The starting design was a 68-residue helical minibinder modelled against a bacterial Roadblock/LC7 domain-containing protein. Its first helix lay across a largely hydrophobic surface formed by the target's helices and strands, and its second helix added peripheral contacts. All structures and binding effects described here were predictions from computer models, and none was measured.

Target sequence: MRRTDLPEFVGALEAPVERFAREAGLRLVLLINESGQVLAQRGFARALDVMGVASLGAGIQASSQALAVMLGERGFSHLHQGGAASQVFIGPFRTPAENLIVIAVFGEDSSLGLVQVFFGEFTGEVSRLPGWSAVRPTSDARAFERDLNAGLENLFGGASA

Starting binder sequence: SSSSSRSSGEREEEEEVREIKIAMLEPQISLGVSALNEMQRRGDNDPERMEAIASVVRRARELIAALQ

Folding the sequences together gives this model.
């Protein structure tokens, strides 16, 4: 996605993200593109936590897509890891210009079913934004190993000797 | 004993973010192992692809260990 198009979409994304978080009962939510650029977020108090989760999420989605193809799948609709205290939902979705990724955290005040319902409404709303028609996606091969490595660097704070 | 550090709210957020990262990484291990097993079942012997998958599993395990 080109830089000029991204700032336009960031402004248009704030209300849908807020609605999704509120209606689905999300504790944390992060919307990123495939390069790990943060488009919107709610609930994180620290910018480094946002950047670390975003970078890791981009790498995880890239490796998950590649692994799904290896298993004979077209892709996964979402990834979900559940526990009693916190559950994490990672949901990729298509837009007319590029794929985006939601990372949502919820607890006992919500459920996977509610998250999935409101995720569907959210992705439909975002995909219909008028700005997408002016952007053409770029088709680039990339090494998913590099994306995971970038995530590792962010998690360890980019230490230098 | 050391001086006072971050508030309990900040410690809880740091612990939660650590847990989120681990939860994001765990499926990579399961998925990578499944992909390797599937290649073996099919008789698919592409060394570059097998190495790429093994690298994902290895790095995910190392990162989880470092986060714990």
């Amino acid at each position: 996605m080109r830089r000029t198009d991204l700032p336009e979409f960031v402004g248009a994304l704030e209300a849908p993200v807020e609605r999704f978080a509120r209606e689905a009962g999300l504790r944390l939510v992060l919307l990123i593109n495939e390069s790990g650029q943060v488009l919107a977020q709610r609930g994180f108090a620290r910018a480094l936590d946002v950047m670390g989760v975003a970078s890791l999420g981009a790498g995880i989605q890239a490796s998950s897509q590649a692994l799904a193809v290896m298993l004979g799948e077209r892709g996964f609709s979402h990834l979900h890891q559940g526990g009693a205290a916190s559950q994490v939902f990672i949901g990729p979705f298509r837009t007319p210009a590029e794929n985006l990724i939601v990372i949502a955290v919820f607890g006992e005040d919500s459920s996977l079913g509610l998250v999935q319902v409101f995720f569907g409404e959210f992705t439909g709303e975002v995909s219909r934004l008028p700005g997408w028609s002016a952007v053409r996606p770029t088709s680039d091969a990339r090494a998913f190993e590099r994306d995971l490595n970038a995530g590792l660097e962010n998690l360890f704070g980019g230490a230098s000797a | 004993s050391s001086s006072s550090s971050r508030s309990s709210g900040e410690r809880e957020e740091e612990e939660e973010v650590r847990e989120i990262k681990i939860a994001m990484l765990e499926p990579q291990i399961s998925l990578g192992v499944s992909a390797l097993n599937e290649m073996q079942r099919r008789g698919d012997n592409d060394p570059e692809r097998m190495e790429a998958i093994a690298s994902v599993v290895r790095r995910a395990r190392e990162l989880i260990a470092a986060l714990q």

On the binder's first helix, Ile20, Lys21, Met24 and Leu25 faced a patch that included target Val53, Leu56, Ile60, Ile90 and Val105. Further along, binder Gln28 hydrogen-bonded to target Ser63 and Ser64, and binder Leu31 lay against target Ser64, Leu67 and Phe76. Each candidate was made from, and compared with, the best design up to that point, termed the template.

The Ala23Leu/Arg49Lys candidate was predicted to bind far more strongly than the starting design. Binder Ala23 had reached only target Gln81, whereas leucine also packed against Gly83, Ser86 and Val88. On the second helix, binder residue 49 only grazed target Met70, whether it was arginine or lysine. The larger nonpolar side chain at position 23 plausibly filled space that alanine had left empty, although neither replacement was tested alone. Both were carried forward in the new template.

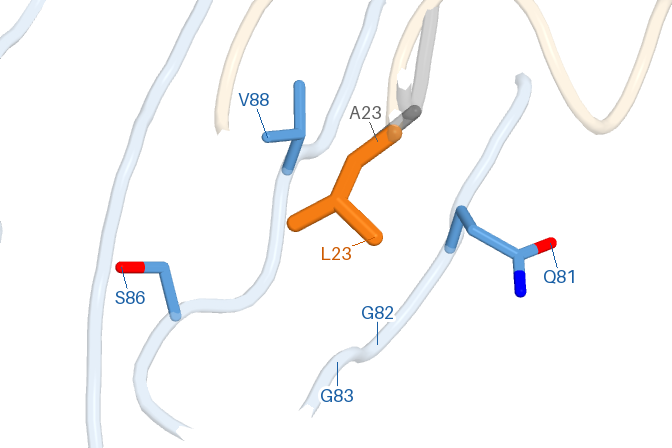
Binder replacement Ala23Leu beside target Gln81, Gly83, Ser86 and Val88, with the old side chain in gray, the new one in orange and target residues in blue. Dashes in these pictures mark polar contacts in a single prediction; the description keeps to bonds found in a majority of the models.

With Ile20Val/Leu23Ile/Leu31Glu, the binder was predicted to rank far below the template. No reliable pose emerged, so the new contacts were unknown. In the template, Ile20 had rested on target Val88 and Val105, Leu23 on the patch around target Gln81, and Leu31 on target Phe76. The candidate shortened the first side chain, moved the branch point of the second and put a charge on the third. Any of these could have disturbed nonpolar packing, and none was kept.

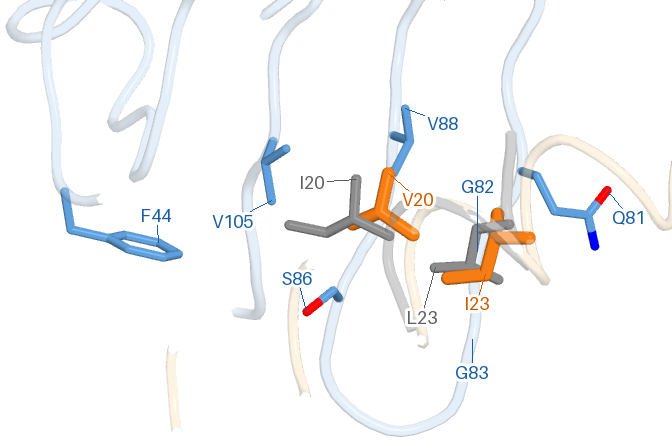
Leu23Ile and Ile20Val, laid onto the template pose, near target Gln81, Ser86, Val88 and Val105.

Leu23Met/Leu31Val greatly weakened predicted binding. Methionine retained target Gln81, Ser86 and Val88 but lost Gly83, while valine touched target Leu67 as well as Phe76. The pose shifted, with binder Glu13 gaining packing and a backbone hydrogen bond at target Ala45, and binder Ile20 leaving target Val88. Both replacements were hydrophobic, which suggested that shape mattered at one or both sites. The template was retained.

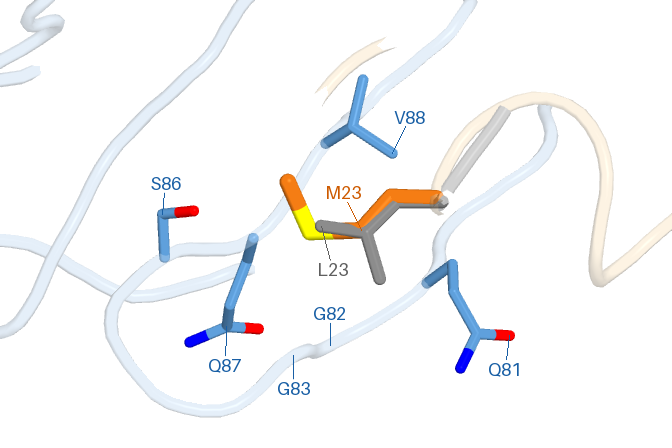
Leu23Met with target Gln81, Gly83, Ser86 and Val88.

With Glu19Asp in place, the modelled binder appeared roughly to match the template. Glutamate had only skimmed the target stretch from Gly83 to Ser86, and the shorter aspartate made no consistent contact, so this position probably contributed little. Binder Ile20 again lost target Val88, here without evident cost. The replacement was not adopted.

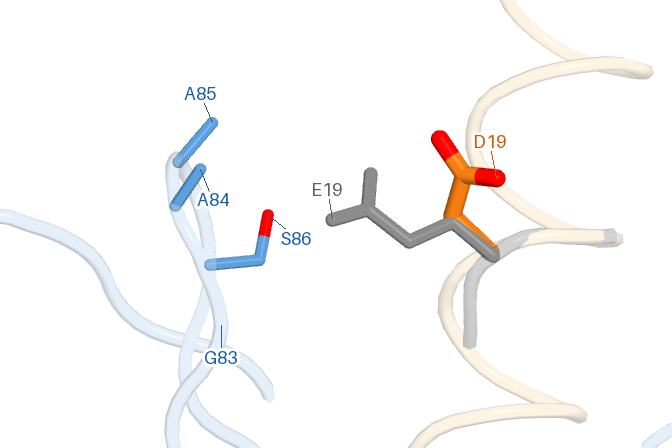
Glu19Asp beside target Gly83, Ala84, Ala85 and Ser86.

The Ile20Ala candidate suffered a large loss of predicted affinity and could not be placed on the target with confidence. Isoleucine had packed against target Val88 and Val105, which the single methyl group of alanine would struggle to reach. Because this replacement was made alone, it indicated that substantial nonpolar bulk was probably needed here. Ile20 was retained.

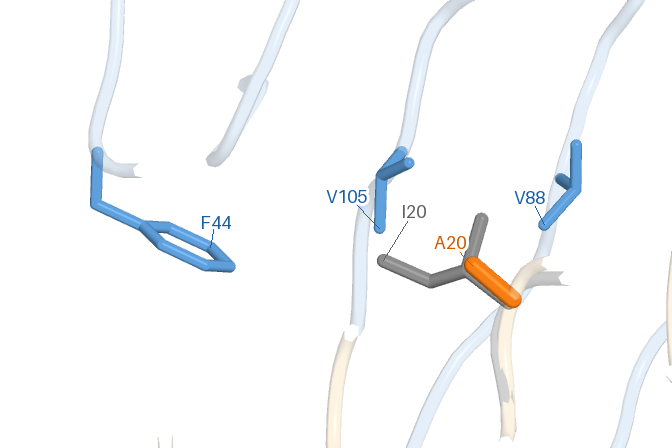
Ile20Ala, laid onto the template pose, with target Phe44, Val88 and Val105.

For Ile20Lys/Lys21Ala/Met24Gln, the computed verdict was severe impairment, again without a dependable pose. Besides the contacts of Ile20, the template had used Lys21 to cover target Val53 and Leu56, and Met24 to reach those two residues as well as Ile60 and Ile90. Burying a charge and an amide on such a surface would cost hydration, and alanine lacked the long aliphatic stem of lysine. Their separate effects were unresolved, and the candidate was discarded.

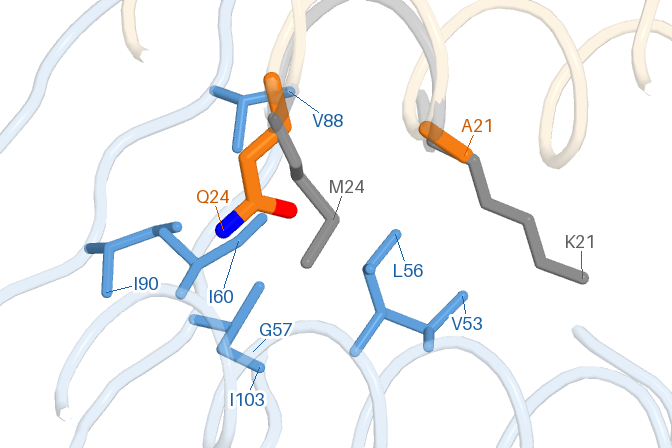
Met24Gln and Lys21Ala, laid onto the template pose, with target Val53, Leu56, Ile60 and Ile90.

The modelled interaction of the Leu31Phe candidate was much weaker than that of the template. Leucine had packed on target Phe76, whereas the new ring met target Ser64, Leu67 and Leu79 instead. Elsewhere, binder Leu25 lost target Ile60, and binder Gln28 lost its hydrogen bond to target Ser64. The rigid ring may have found room only at the expense of neighbouring contacts. Leu31 stayed in the template.

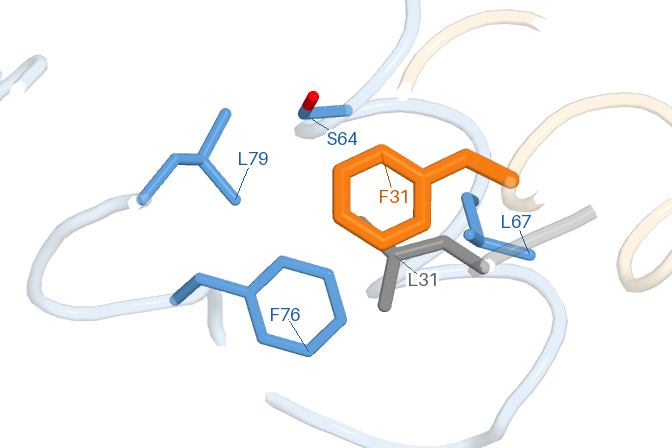
Leu31Phe among target Ser64, Leu67, Phe76 and Leu79.

With Leu23Glu/Leu31Ala, the binder was expected to rank well beneath the template, by a large margin, and its position on the target was uncertain. Glutamate brought a charge to where leucine had covered target Gly83, Ser86 and Val88, and alanine removed most of the side chain that had met target Phe76. Either change could have accounted for the result, and neither was carried forward.

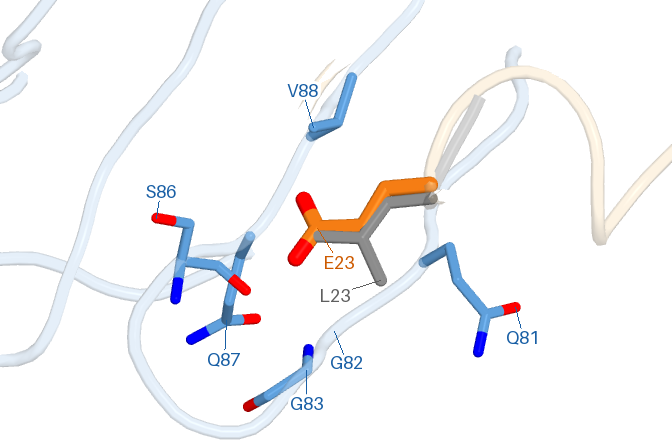
Leu23Glu, laid onto the template pose, near target Gln81, Gly83, Ser86 and Val88.

Glu13Asp/Glu14Gln weakened predicted binding. In the template, Glu13 had packed on target Phe44 and Glu14 had formed a salt bridge with target Arg46, but neither new residue held a stable contact. Binder Leu31 gained target Leu67, while the salt bridge from binder Glu16 to target Arg27 disappeared, as did packing of binder Ile20 on target Val88 and binder Leu25 on target Ile60. Shortening one side chain and neutralizing the other may together have loosened this end of the helix. The template was unchanged.

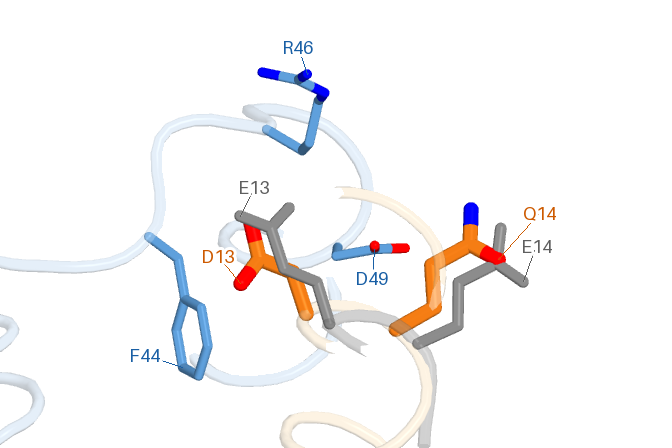
Glu13Asp and Glu14Gln near target Phe44, Arg46 and Asp49.

With Leu25Tyr in place, the binder was predicted to underperform the template by a wide margin. Leucine had fitted against target Leu56 and Ile60, and the tyrosine candidate yielded no trustworthy pose. A larger ring bearing a hydroxyl group was presumably hard to accommodate on this aliphatic surface. Leu25 was kept.

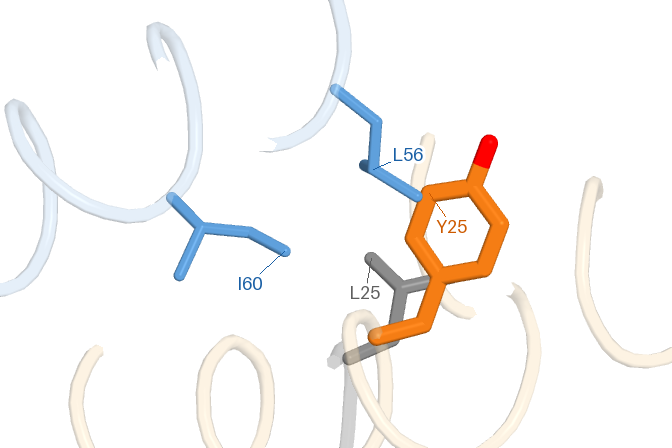
Leu25Tyr with target Leu56 and Ile60.

The Glu38Lys candidate gained predicted affinity. Lysine preserved the packing that glutamate had made on target Leu71 and added a salt bridge to target Glu73. Binder Arg42 also paired with that glutamate, and binder Val56 gained target Leu67, although binder Lys21 lost target Val53. Reversing the charge beside an acidic target residue was the likely source of the gain. This candidate became the template.

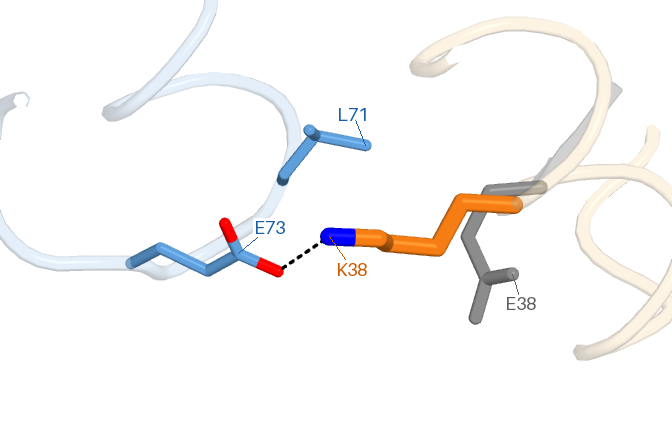
Glu38Lys with target Leu71 and Glu73.

For Glu16Phe/Lys21Met/Leu31Glu, the prediction was impaired binding. Phenylalanine exchanged the salt bridge with target Arg27 for packing on target Leu28 and Val105, and methionine touched target Leu56 as lysine had. Glutamate at position 31 lost target Phe76 and only brushed Ser64 and Leu67. Binder Lys38 also lost its packing on target Leu71, and binder Val56 left target Leu67. A carboxylate at a nonpolar site was a plausible liability, but it was not tested alone, and the candidate was set aside.

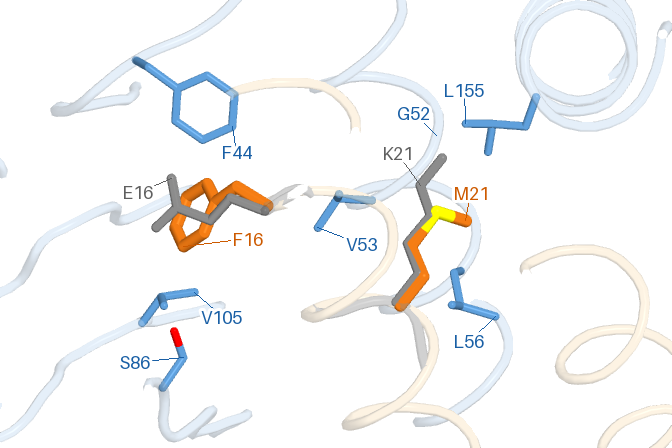
Lys21Met and Glu16Phe near target Val53, Leu56 and Val105, with the earlier binder laid onto the new pose.

The Glu13Arg/Glu16Phe/Pro27Ala candidate formed a stronger predicted interaction than the template. Glu13 had packed on target Arg46 and hydrogen-bonded to the backbone of target Ala45, but had also lain near the like charge of target Asp49. Arginine barely reached Ala45. Phe16 again traded target Arg27 for Leu28 and Val105, and Ala27 only grazed target Leu79 to Gln81, where proline had packed on Gln81.

Elsewhere, binder Lys21 regained target Val53 and binder Leu31 added target Ser64 and Leu67. Binder Leu23 lost target Gly83, and the hydrogen bonds from binder Glu26 and Gln28 to target Gln81 and Ser64, respectively, disappeared. Relief of charge repulsion, new nonpolar packing and a more regular helix without proline could each have helped. All three replacements entered the template.

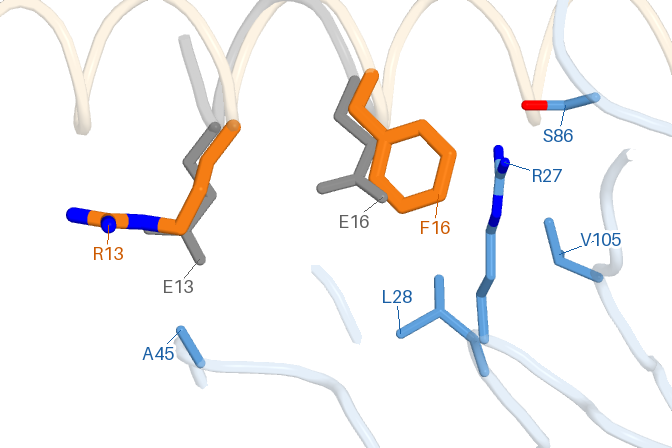
Glu13Arg and Glu16Phe near target Arg27, Leu28, Ala45 and Val105, with the earlier binder laid onto the new pose.

With Gln28Asn, the binder was predicted to rank alongside the template. The shorter amide still packed on target Ile60 and hydrogen-bonded to target Ser63, which probably explained the tolerance. At the periphery, binder Ala35 gained target Leu71, binder Lys38 lost packing on target Glu73, and binder Lys49 traded packing on target Met70 for a hydrogen bond to its backbone. Gln28 was retained.

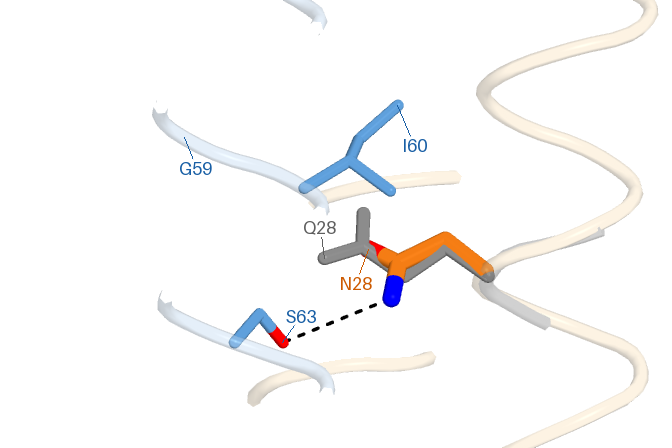
Gln28Asn with target Gly59, Ile60 and Ser63.

Phe16His left predicted binding essentially unchanged. Histidine made only glancing contact with target Leu28, Ser86 and Val105, whereas phenylalanine had packed on Leu28 and Val105. Close packing at this position therefore seemed dispensable, and was unlikely by itself to explain the earlier gain. The template kept Phe16.

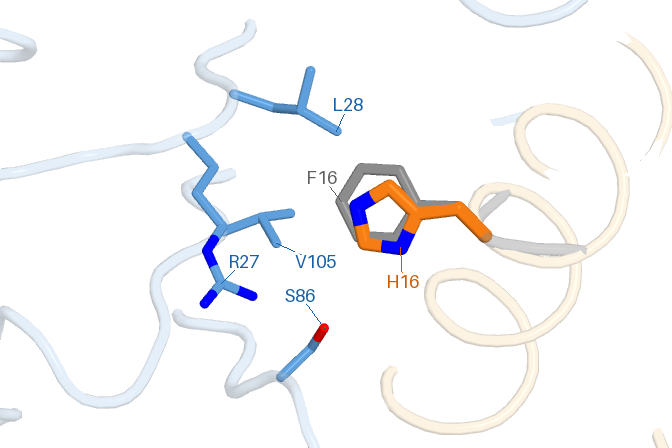
Phe16His near target Arg27, Leu28, Ser86 and Val105.

With Met24Val/Glu26Asn in place, the modelled binder fell far short of the template. Valine still touched target Leu56, Ile60 and Ile90 but no longer reached Val53 or Ile103, while asparagine packed on target Gln81 as glutamate had. Binder Leu23 and Ala27 gained target Gln87 and Gln81, respectively, and binder Ala52 lost target Met70. Incomplete filling of the methionine pocket was the more evident explanation, though an effect of Asn26 could not be excluded. Neither replacement was adopted.

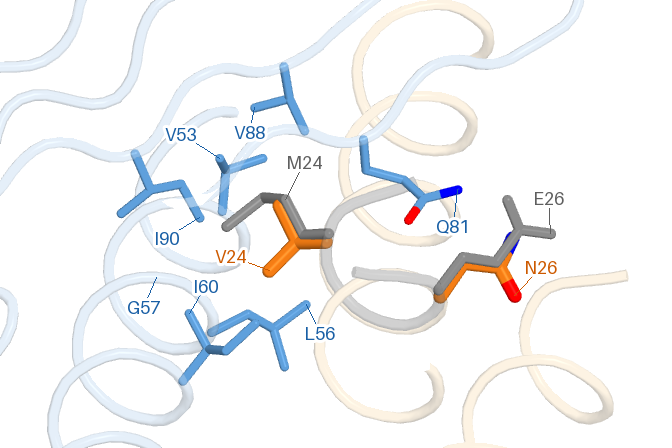
Met24Val and Glu26Asn with target Val53, Leu56, Ile60, Gln81 and Ile90.

The Ile20Pro/Met24Gln/Glu26Asp candidate lost much of its predicted affinity and had no credible pose. Proline, which tends to disrupt helices, replaced the side chain that had rested on target Val105. Glutamine put a polar group in place of the buried methionine, and aspartate shortened a residue that had lain against target Gln81. The contributions could not be separated, and the candidate was discarded.

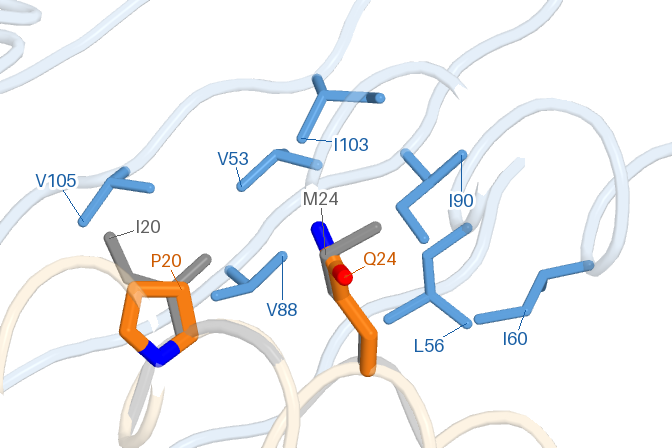
Met24Gln and Ile20Pro, laid onto the template pose, with target Val53, Leu56, Ile60, Ile90, Ile103 and Val105.

The best design overall carried Glu13Arg/Glu16Phe/Ala23Leu/Pro27Ala/Glu38Lys/Arg49Lys. It was predicted to bind far better than the starting design, and its interface was modelled with confidence.

Final binder sequence: SSSSSRSSGEREREEFVREIKILMLEAQISLGVSALNKMQRRGDNDPEKMEAIASVVRRARELIAALQ

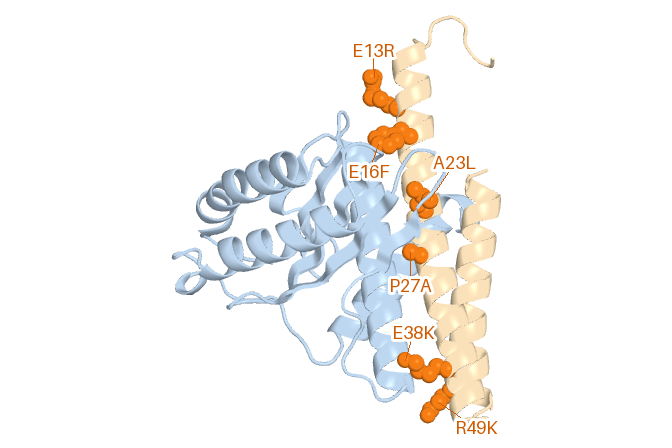
The final complex, with the target in pale blue, the binder in pale orange and side chains that differ from the start as orange spheres.

Taken together, the predictions favored a helix presenting well-fitted aliphatic side chains: Ile20 on target Val105, Leu23 against target Gln81, Ser86 and Val88, Leu25 on target Leu56, and Leu31 beside target Leu67 and Phe76. At the centre, they favored the long, nonpolar Met24 reaching among target Val53, Leu56, Ile60, Ile90 and Ile103. Around this core, they favored positive charge at binder position 38, facing target Glu73 together with binder Arg42. Either amide served at position 28, near target Ser63, and positions 16 and 19 tolerated the conservative changes tried.

The clearest changes to avoid were truncation of Ile20 and aromatic rings at positions 25 and 31, each predicted to be very costly on its own. Evidence from combined replacements also argued against polar or charged groups at positions 20, 23, 24 and 31, a shorter side chain at position 24, and proline within the contact helix.